User: The target is a DUF3127 domain-containing protein from Bacteroides gallinaceum: MSFEIGGKIIAVLDKRNGISASTNTPWSVQQYVIETHEQYPKKLCFDVFGEDKINQFNIQIGEELTVYFDINAREYQGRWYNSFRAWKVERTTSQPSIPAQPVIDDEKDELDILFGSSEEEPPF

The starting nanobody, numbered sequentially along its chain, is: EVQLVESGGGVVQPGGSLRLSCVASRITAPPKYMAWYRQTPGNQRDWLATINDFGDAIYADSVKGRFTVSRDNAKNTVYLQMNSLRPEDTALYYCRDLDGDYWGQGTLVTVSS

Folding the sequences together gives this model.
């Protein structure tokens, strides 16, 4: 079963890392938060495990991504704790498939903001 | 506060095997990331392996292929299976809870003929 979530990266949390003194091998774990674009946005805090994957995925705040992840849960004293671990990311903005065209009305407002034009529509 | 207790250390001949255990207690939530380190006299603790709560593990090159970390989430216990032991593996072995930055007291492994 495959789990995926698409949205905007709204947080990059502090990386836990270090290096093996004897082998100079780095290790790291890092957490991120993605927010969906639905009418009632959802947020998922997910982990990337390992220095290689953190560098390969290269997740930056503000990016639009689809995150593919695994789920797990652990029980302790009658309570259940969820975990979400990414194993793949895809950038939706790097696909020039003709889209899904952006909504022209909103595109115009964004362009006006970028160029300093003063069309006063709510930016979002 | 979290308490970590390692066990399973001992004296073994070169080429032998040992299995270490680390039990976490007095926890408020089950640990997500656990790690094994070792220390020889006069040196810093040296990272060996880290395991997440999915059971995925990453290893330092010095032990890759010889050591295997695993965990039993129901018991809040992490294991280090050490195979093909060498005299240079002689050390005090620690587990570490990376989430809260807690350490165990260590268990001694001596590899000698």
């Amino acid at each position: 079963m495959s789990f995926e979530i698409g949205g905007k990266i709204i947080a990059v949390l502090d990386k836990r890392n270090g290096i093996s003194a004897s082998t100079n091998t780095p290790w790291s774990v890092q957490q991120y938060v993605i927010e969906t674009h639905e009418q009632y946005p959802k947020k998922l805090c997910f982990d990337v495990f390992g220095e290689d994957k953190i560098n390969q995925f290269n997740i930056q705040i503000g990016e639009e991504l689809t995150v593919y992840f695994d789920i797990n849960a652990r029980e302790y004293q009658g309570r259940w704790y969820n975990s979400f671990r990414a194993w793949k990311v895809e950038r939706t903005t790097s696909q020039p498939s003709i889209p899904a065209q952006p909504v022209i009305d909103d595109e115009k407002d964004e362009l006006d903001i970028l160029f300093g034009s003063s069309e006063e529509e709510p930016p979002f | 506060e979290v308490q970590l207790v390692e066990s399973g250390g001992g004296v073994v001949q070169p080429g032998g095997s040992l299995r270490l255990s680390c039990v976490a207690s007095r926890i408020t939530a089950p640990p997500k990331y656990m790690a094994w380190y070792r220390q020889t006299p006069g040196n810093q603790r040296d990272w060996l392996a880290t395991i997440n709560d999915f059971g995925d593990a990453i290893y330092a090159d010095s032990v890759k292929g010889r050591f295997t970390v695993s965990r039993d989430n129901a018991k809040n216990t992490v294991y280090l299976q050490m195979n093909s032991l060498r005299p240079e593996d002689t050390a005090l072995y620690y587990c570490r809870d990376l989430d809260g930055d807690y350490w165990g007291q260590g268990t001694l492994v001596t590899v000698s003929s």

Model: All structures and effects on binding here are computed predictions, not measurements.

User: The first trial is F54Q/L98K. Binder Phe54 rests against target Asp70, Ile71, Asn72, Ser83, Phe84 and Arg85, and binder Leu98 against target Trp27. Is this a gain or a loss?

Model: A large predicted loss, so the starting design remains the baseline. The variant finds no reliable placement. Both mutations make hydrophobic contacts polar, and either could be responsible.

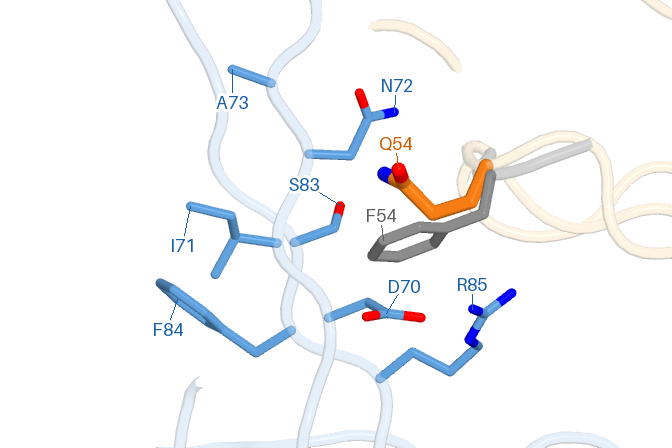
F54Q is overlaid on the baseline pose, with the old side chain gray, the new one orange, and target residues including Ile71 and Phe84 blue. Throughout, dashed lines are the polar contacts of just the one model drawn; some don't hold up in repeat predictions, and the text doesn't count them.

User: Next is D53N/F54Y. Binder Asp53, beside Phe54, touches target Arg74 and hydrogen-bonds to Ser83 and, through its own backbone, Asn72. Does the variant at least match the baseline?

Model: No, it is predicted to fall far short. No dependable pose emerges, so contacts cannot explain why these conservative mutations cost so much.

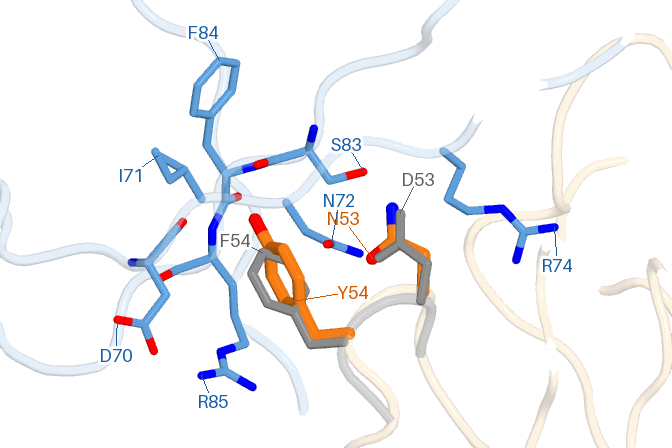
D53N/F54Y is overlaid on the baseline pose near target Asn72, Arg74 and Ser83.

User: In I27M/R96H, binder Ile27 touches target Tyr76 and makes a backbone hydrogen bond to it, while binder Arg96 only grazes target Trp27. Would the variant outcompete the baseline?

Model: Yes, it is expected to, and it becomes the baseline. Met27 keeps both interactions, and His96 has no consistent partner. Binder Thr50 gains target Trp27, while contacts with target Thr23 and Thr25 are lost. Methionine may fit the aromatic ring better, or removing arginine may help; the effects are not separated.

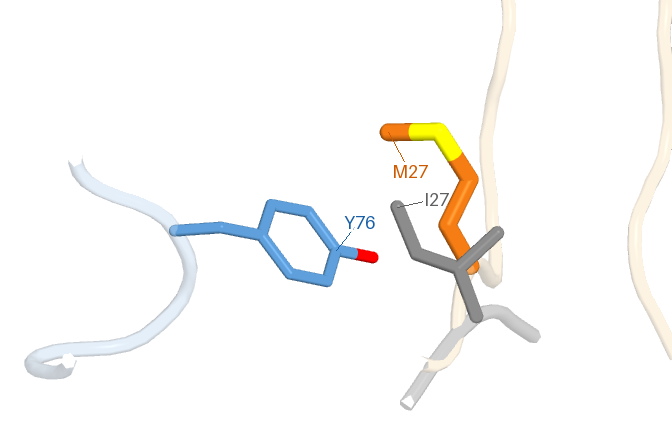
I27M is shown beside target Tyr76.

User: Binder Ile58 lies against target Trp27 and Phe49. Does I58L make the binder less effective?

Model: No, it is predicted to be more effective, and Leu58 is carried forward. It touches only Phe49, while binder Tyr33 picks up target Trp27 and binder Trp47 loses target Ser20. Moving the side chain's branch point may let neighbours settle better around these aromatics.

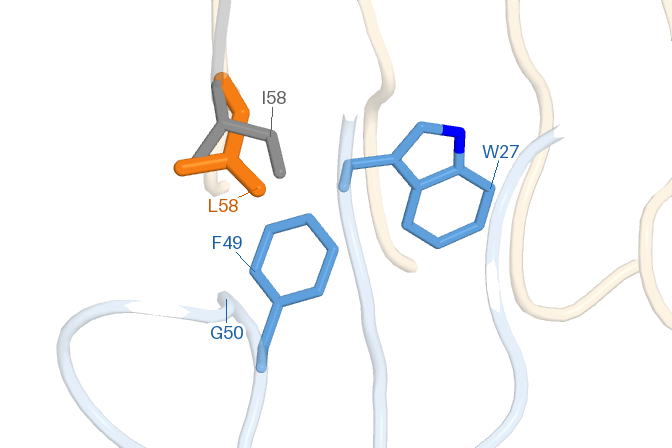
I58L is shown with target Trp27, Phe49 and Gly50.

User: Consider Y33F/L98I. Binder Tyr33 touches target Trp27, Val29 and Phe49 and hydrogen-bonds to Asp47. Binder Leu98 now touches target Arg16 and Trp27. Should I prioritize this pair?

Model: No, predicted binding falls sharply. The pose shifts, with Phe33 keeping only Val29 and Phe49, and Ile98 only Trp27. Binder Tyr37 and Thr50 lose hydrogen bonds to target Ile19 and Trp27, respectively. The missing hydroxyl or the altered branching could be the cause.

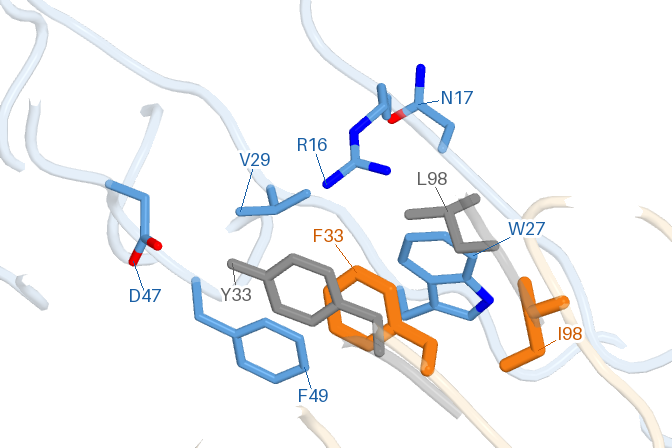
Y33F/L98I is shown with target Arg16, Trp27, Asp47 and Phe49.

User: F54E/L58F changes binder Phe54, against the target strands carrying Ile71 and Phe84, and binder Leu58, against target Phe49. Would you expect it to destabilise the complex?

Model: Yes, severely, and no convincing arrangement is predicted. Glutamate may be repelled by target Asp70, or the larger residue at 58 may crowd Phe49.

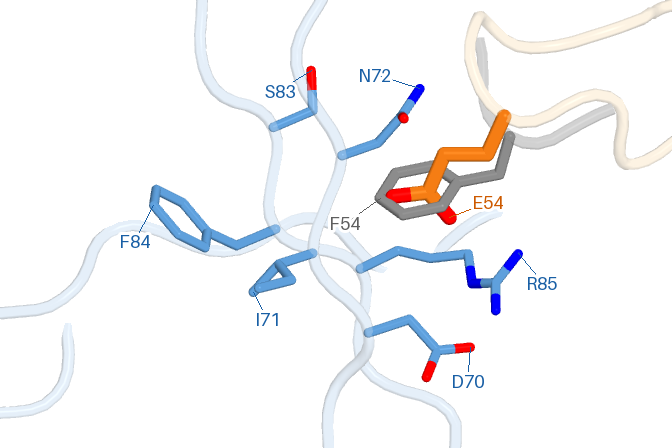
F54E is overlaid on the baseline pose near target Asp70, Ile71 and Arg85.

User: Y33K/D99Y replaces binder Tyr33, on the target's Val29 and Phe49 patch, and binder Asp99, which forms a salt bridge with target Arg16. Gain or loss?

Model: A heavy computed loss, with no settled pose. Tyrosine cannot replace the charge pairing, and lysine may suit the hydrophobic patch poorly despite target Asp47 nearby.

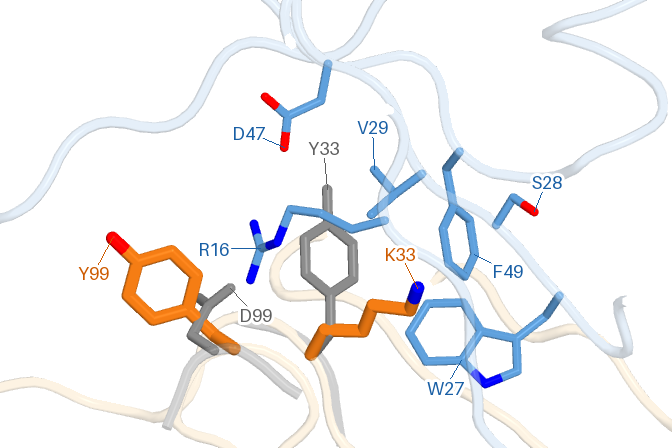
Y33K/D99Y is overlaid on the baseline pose near target Arg16, Val29 and Asp47.

User: Binder Pro30 nestles among target Arg74, Tyr76 and Tyr81, its backbone hydrogen-bonding to Arg74. I need something as good as the baseline. Does P30I clear that bar?

Model: No, the prediction puts it far below. Ile30 keeps the Arg74 interactions but loses both tyrosines. Binder Asn73 also leaves Arg74, and target Trp27 loses some contacts. Proline's compact ring probably fits this aromatic corner while holding the loop in shape.

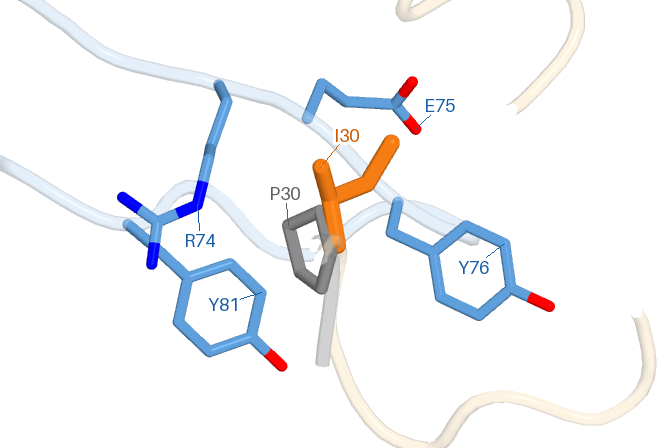
P30I is shown with target Arg74, Tyr76 and Tyr81.

User: Binder Asp56 touches target Phe49 and forms a salt bridge with target Arg85. Would D56W outcompete the baseline?

Model: No, it is expected to lose badly, and its placement is uncertain. Tryptophan removes the charge that complements Arg85 and adds bulk that may not fit.

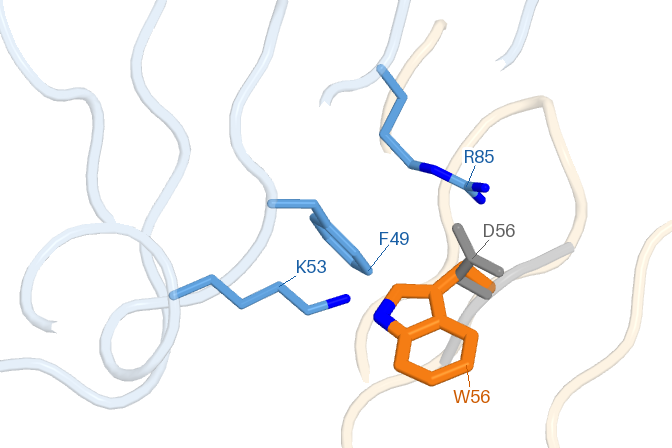
D56W is overlaid on the baseline pose near target Phe49, Lys53 and Arg85.

User: Y33H/F54L alters binder Tyr33, hydrogen-bonded to target Asp47, and binder Phe54, which spans two target strands. Is the binder less effective?

Model: Yes, much less, as modelled. His33 retains target Val29 and Phe49 but loses Trp27 and Asp47. Leu54 reaches only the target strand from Asp70 to Asn72, and binder Asp46 gains a hydrogen bond to target Ser22. Leucine may be too small to bridge both strands, though its effect is not isolated.

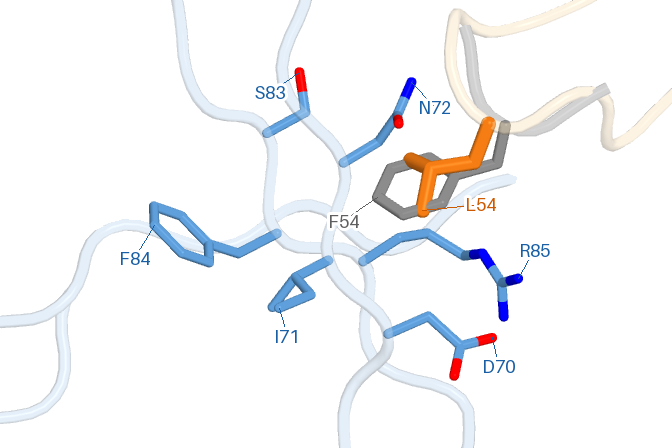
F54L is shown with target Asp70 to Asn72 and Ser83 to Arg85.

User: In M27I/P30G, both original binder residues touch target Tyr76, and Pro30 also meets target Arg74 and Tyr81. Should I prioritize it?

Model: No, predicted binding falls. Both positions keep their backbone hydrogen bonds but lose their packing. New contacts from binder Arg26 to target Tyr76 and binder Lys32 to target Arg74 apparently do not compensate. As with P30I, backbone bonding alone seems insufficient, though the reversion at 27 may contribute.

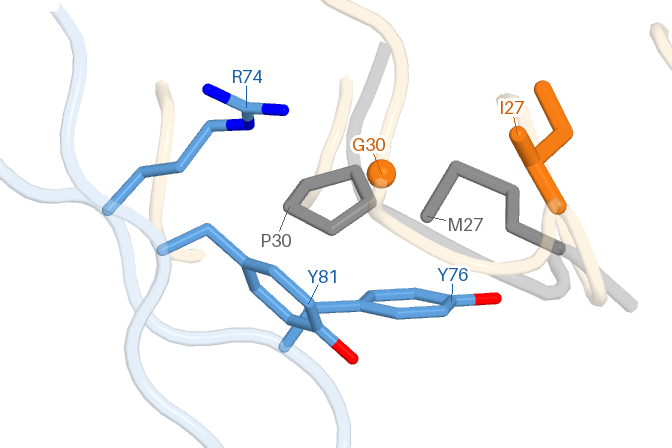
M27I/P30G is shown with target Arg74, Tyr76 and Tyr81.

User: Y33I/D56N changes two binder residues touching target Phe49, with Asp56 also paired to target Arg85. Would it destabilise the complex?

Model: Yes, strong destabilisation is predicted, without a trustworthy pose. Asparagine keeps aspartate's size but not its charge, which fits a role for the salt bridge. Losing the ring at 33 could matter as well.

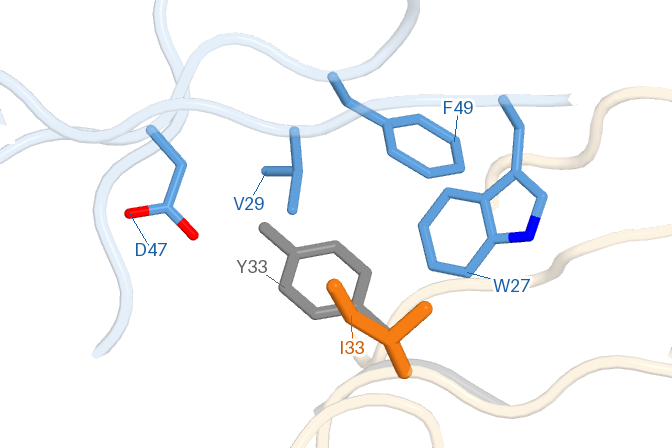
Y33I is overlaid on the baseline pose near target Val29, Asp47 and Phe49.

User: Y33D alone replaces the binder's contact with target Trp27, Val29, Asp47 and Phe49. Is that a gain or a loss?

Model: A predicted loss. Asp33 merely brushes Val29. Among other shifts, binder Leu58 gains Trp27 and binder Tyr37 loses packing against target Ile19. A short acid probably covers this largely hydrophobic patch poorly. The paired mutations involving 33 fare worse, so their partner mutations may add to the damage.

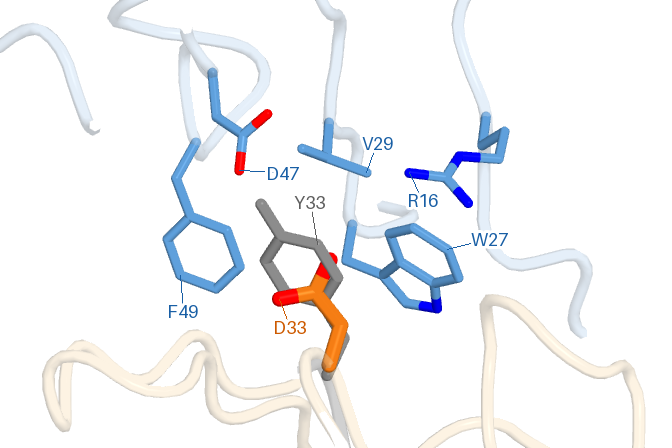
Y33D is shown with target Trp27, Val29, Asp47 and Phe49.

User: F54Y by itself adds a hydroxyl to the binder ring lying against target Asp70 to Asn72 and Ser83 to Arg85. Does it at least equal the baseline?

Model: No, it is computed to fall far short. Tyr54 hydrogen-bonds to the backbone of both strands and to Ser83, but loses target Phe84. Binder Asp46 gains bonds to target Ser20 and Ala21, while binder Tyr33 and Tyr37 lose target Trp27 and Ile19, respectively. Accommodating the hydroxyl may cost more than the new bonds repay.

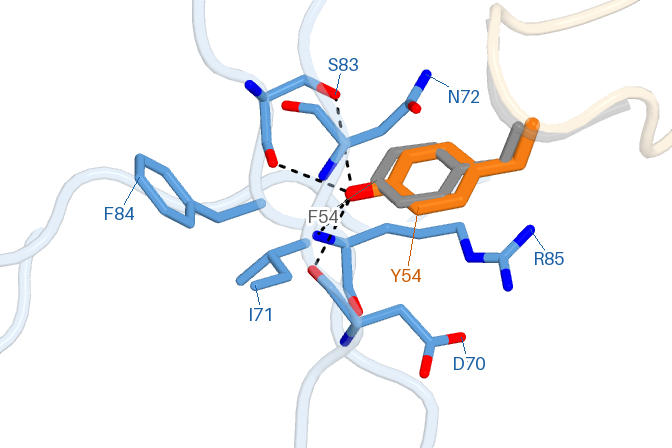
F54Y is shown with target Asp70, Asn72, Ser83, Phe84 and Arg85.

User: For D53F/L98W, binder Asp53 currently has a salt bridge to target Arg74 and hydrogen bonds to Asn72 and Ser83. Binder Leu98 touches target Arg16 and Trp27. Would the variant outcompete the baseline?

Model: No, it is predicted to lose by a wide margin. Phe53 touches target Asn72, Ala73 and Arg74 but makes none of those polar bonds. Trp98 adds target Asn17 and Val29, while binder Tyr37 loses target Ile19. The extra packing seemingly cannot replace what is lost, though either mutation may be at fault.

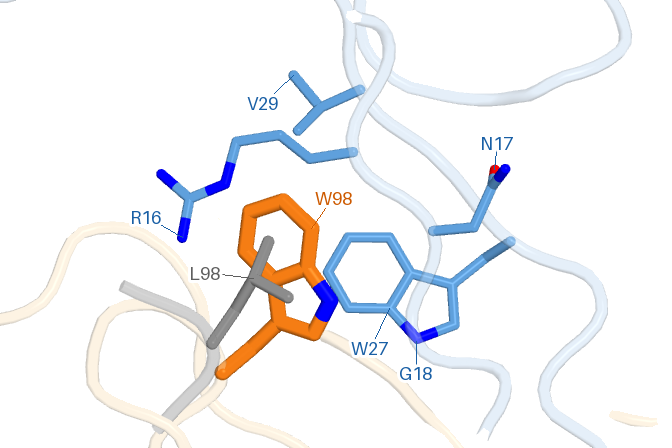
L98W is shown with target Arg16, Asn17, Trp27 and Val29.

User: D53N/H96R changes binder Asp53, the partner of target Arg74, and binder His96, which has no lasting contact. Is the binder less effective?

Model: Yes, far less in the prediction, with no clear docking position. Both variants containing D53N fare badly, suggesting that the charge matters, but neither isolates it.

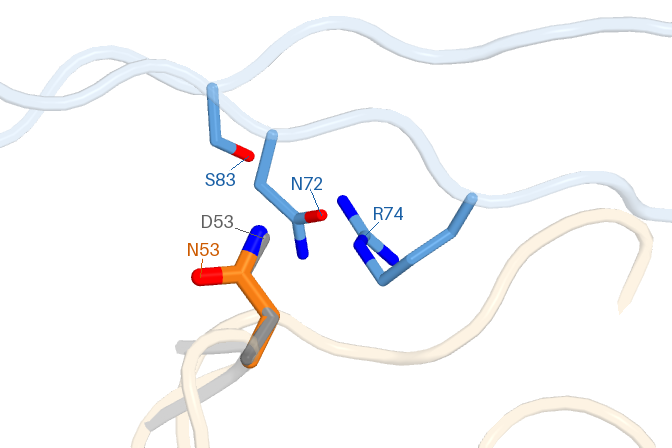
D53N is overlaid on the baseline pose near target Asn72, Arg74 and Ser83.

User: P30F/F54D replaces binder Pro30, beside target Tyr76 and Tyr81, and binder Phe54, beside target Ile71 and Phe84. Should I prioritize it?

Model: No, expected binding drops steeply, and the pose is unresolved. Phenylalanine may crowd the proline's corner, while aspartate puts a charge where a hydrophobic ring seems preferred.

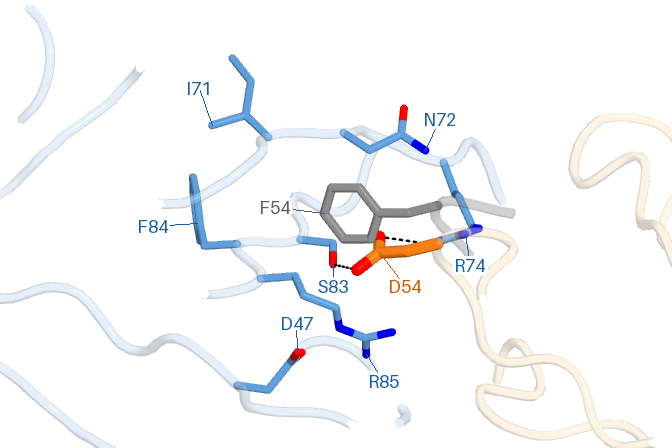
F54D is shown with target Ile71, Asn72, Phe84 and Arg85.

User: Binder Thr50 touches target Trp27 and Phe49 and hydrogen-bonds to Trp27. Would T50M destabilise the complex?

Model: No, it is predicted to stabilise it, and Met50 joins the baseline. It touches both aromatics without the hydrogen bond, and binder Asp46 gains bonds to target Ser20, Ala21 and Ser22. Binder Tyr33 loses target Trp27 and its bond to Asp47, and binder Tyr37 its bond to target Ile19. A flexible, nonpolar side chain may fit these rings well enough to outweigh those losses.

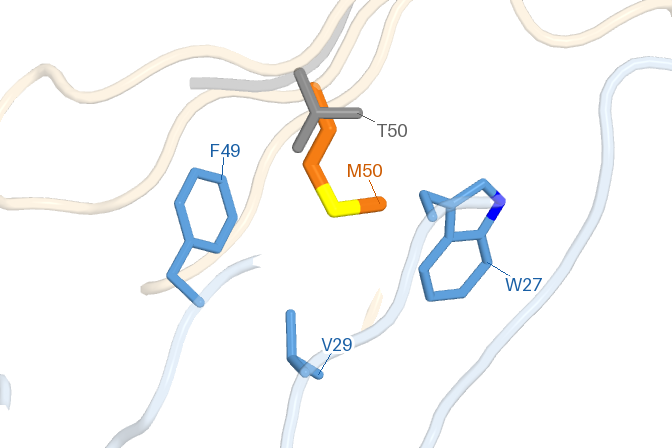
T50M is shown with target Trp27, Val29 and Phe49.

User: Which design is best overall?

Model: The one carrying I27M/T50M/I58L/R96H, which is predicted to bind far better than the start and has a confidently modelled interface: EVQLVESGGGVVQPGGSLRLSCVASRMTAPPKYMAWYRQTPGNQRDWLAMINDFGDALYADSVKGRFTVSRDNAKNTVYLQMNSLRPEDTALYYCHDLDGDYWGQGTLVTVSS

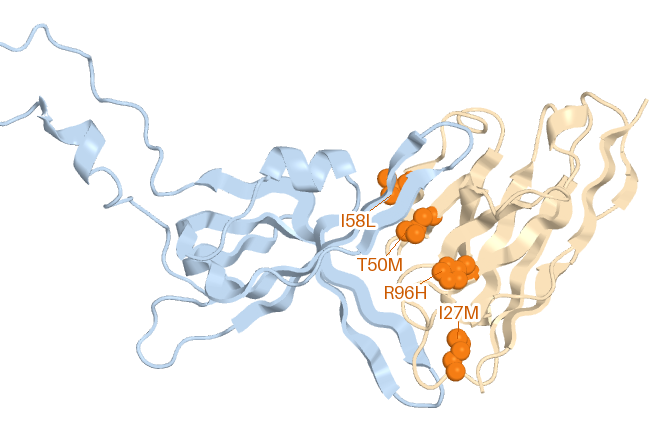
The final complex shows the target in pale blue, the binder in pale orange and the mutated side chains as orange spheres.

User: What does this target want from a binder?

Model: The predictions favor well-fitted hydrophobic side chains on its strands. In the binder, that means Phe54 against target Ile71 and Phe84, Met50 and Leu58 over target Trp27 and Phe49, Tyr33 on target Val29 and Phe49, and Pro30 against target Tyr76 and Tyr81. Binder Met27 and Leu98 add packing, though neither is tested alone.

They also favor keeping binder Asp53, Asp56 and Asp99 opposite target Arg74, Arg85 and Arg16, respectively, although that evidence comes mostly from paired mutations. The binder's framework Asp46 holds target Ser20 to Ser22 through hydrogen bonds.

The predictions argue against removing those salt bridges, replacing binder Pro30 or Tyr33, or adding polarity at binder position 54, even a single hydroxyl. Side-chain fit appears to matter more here than extra hydrogen bonds.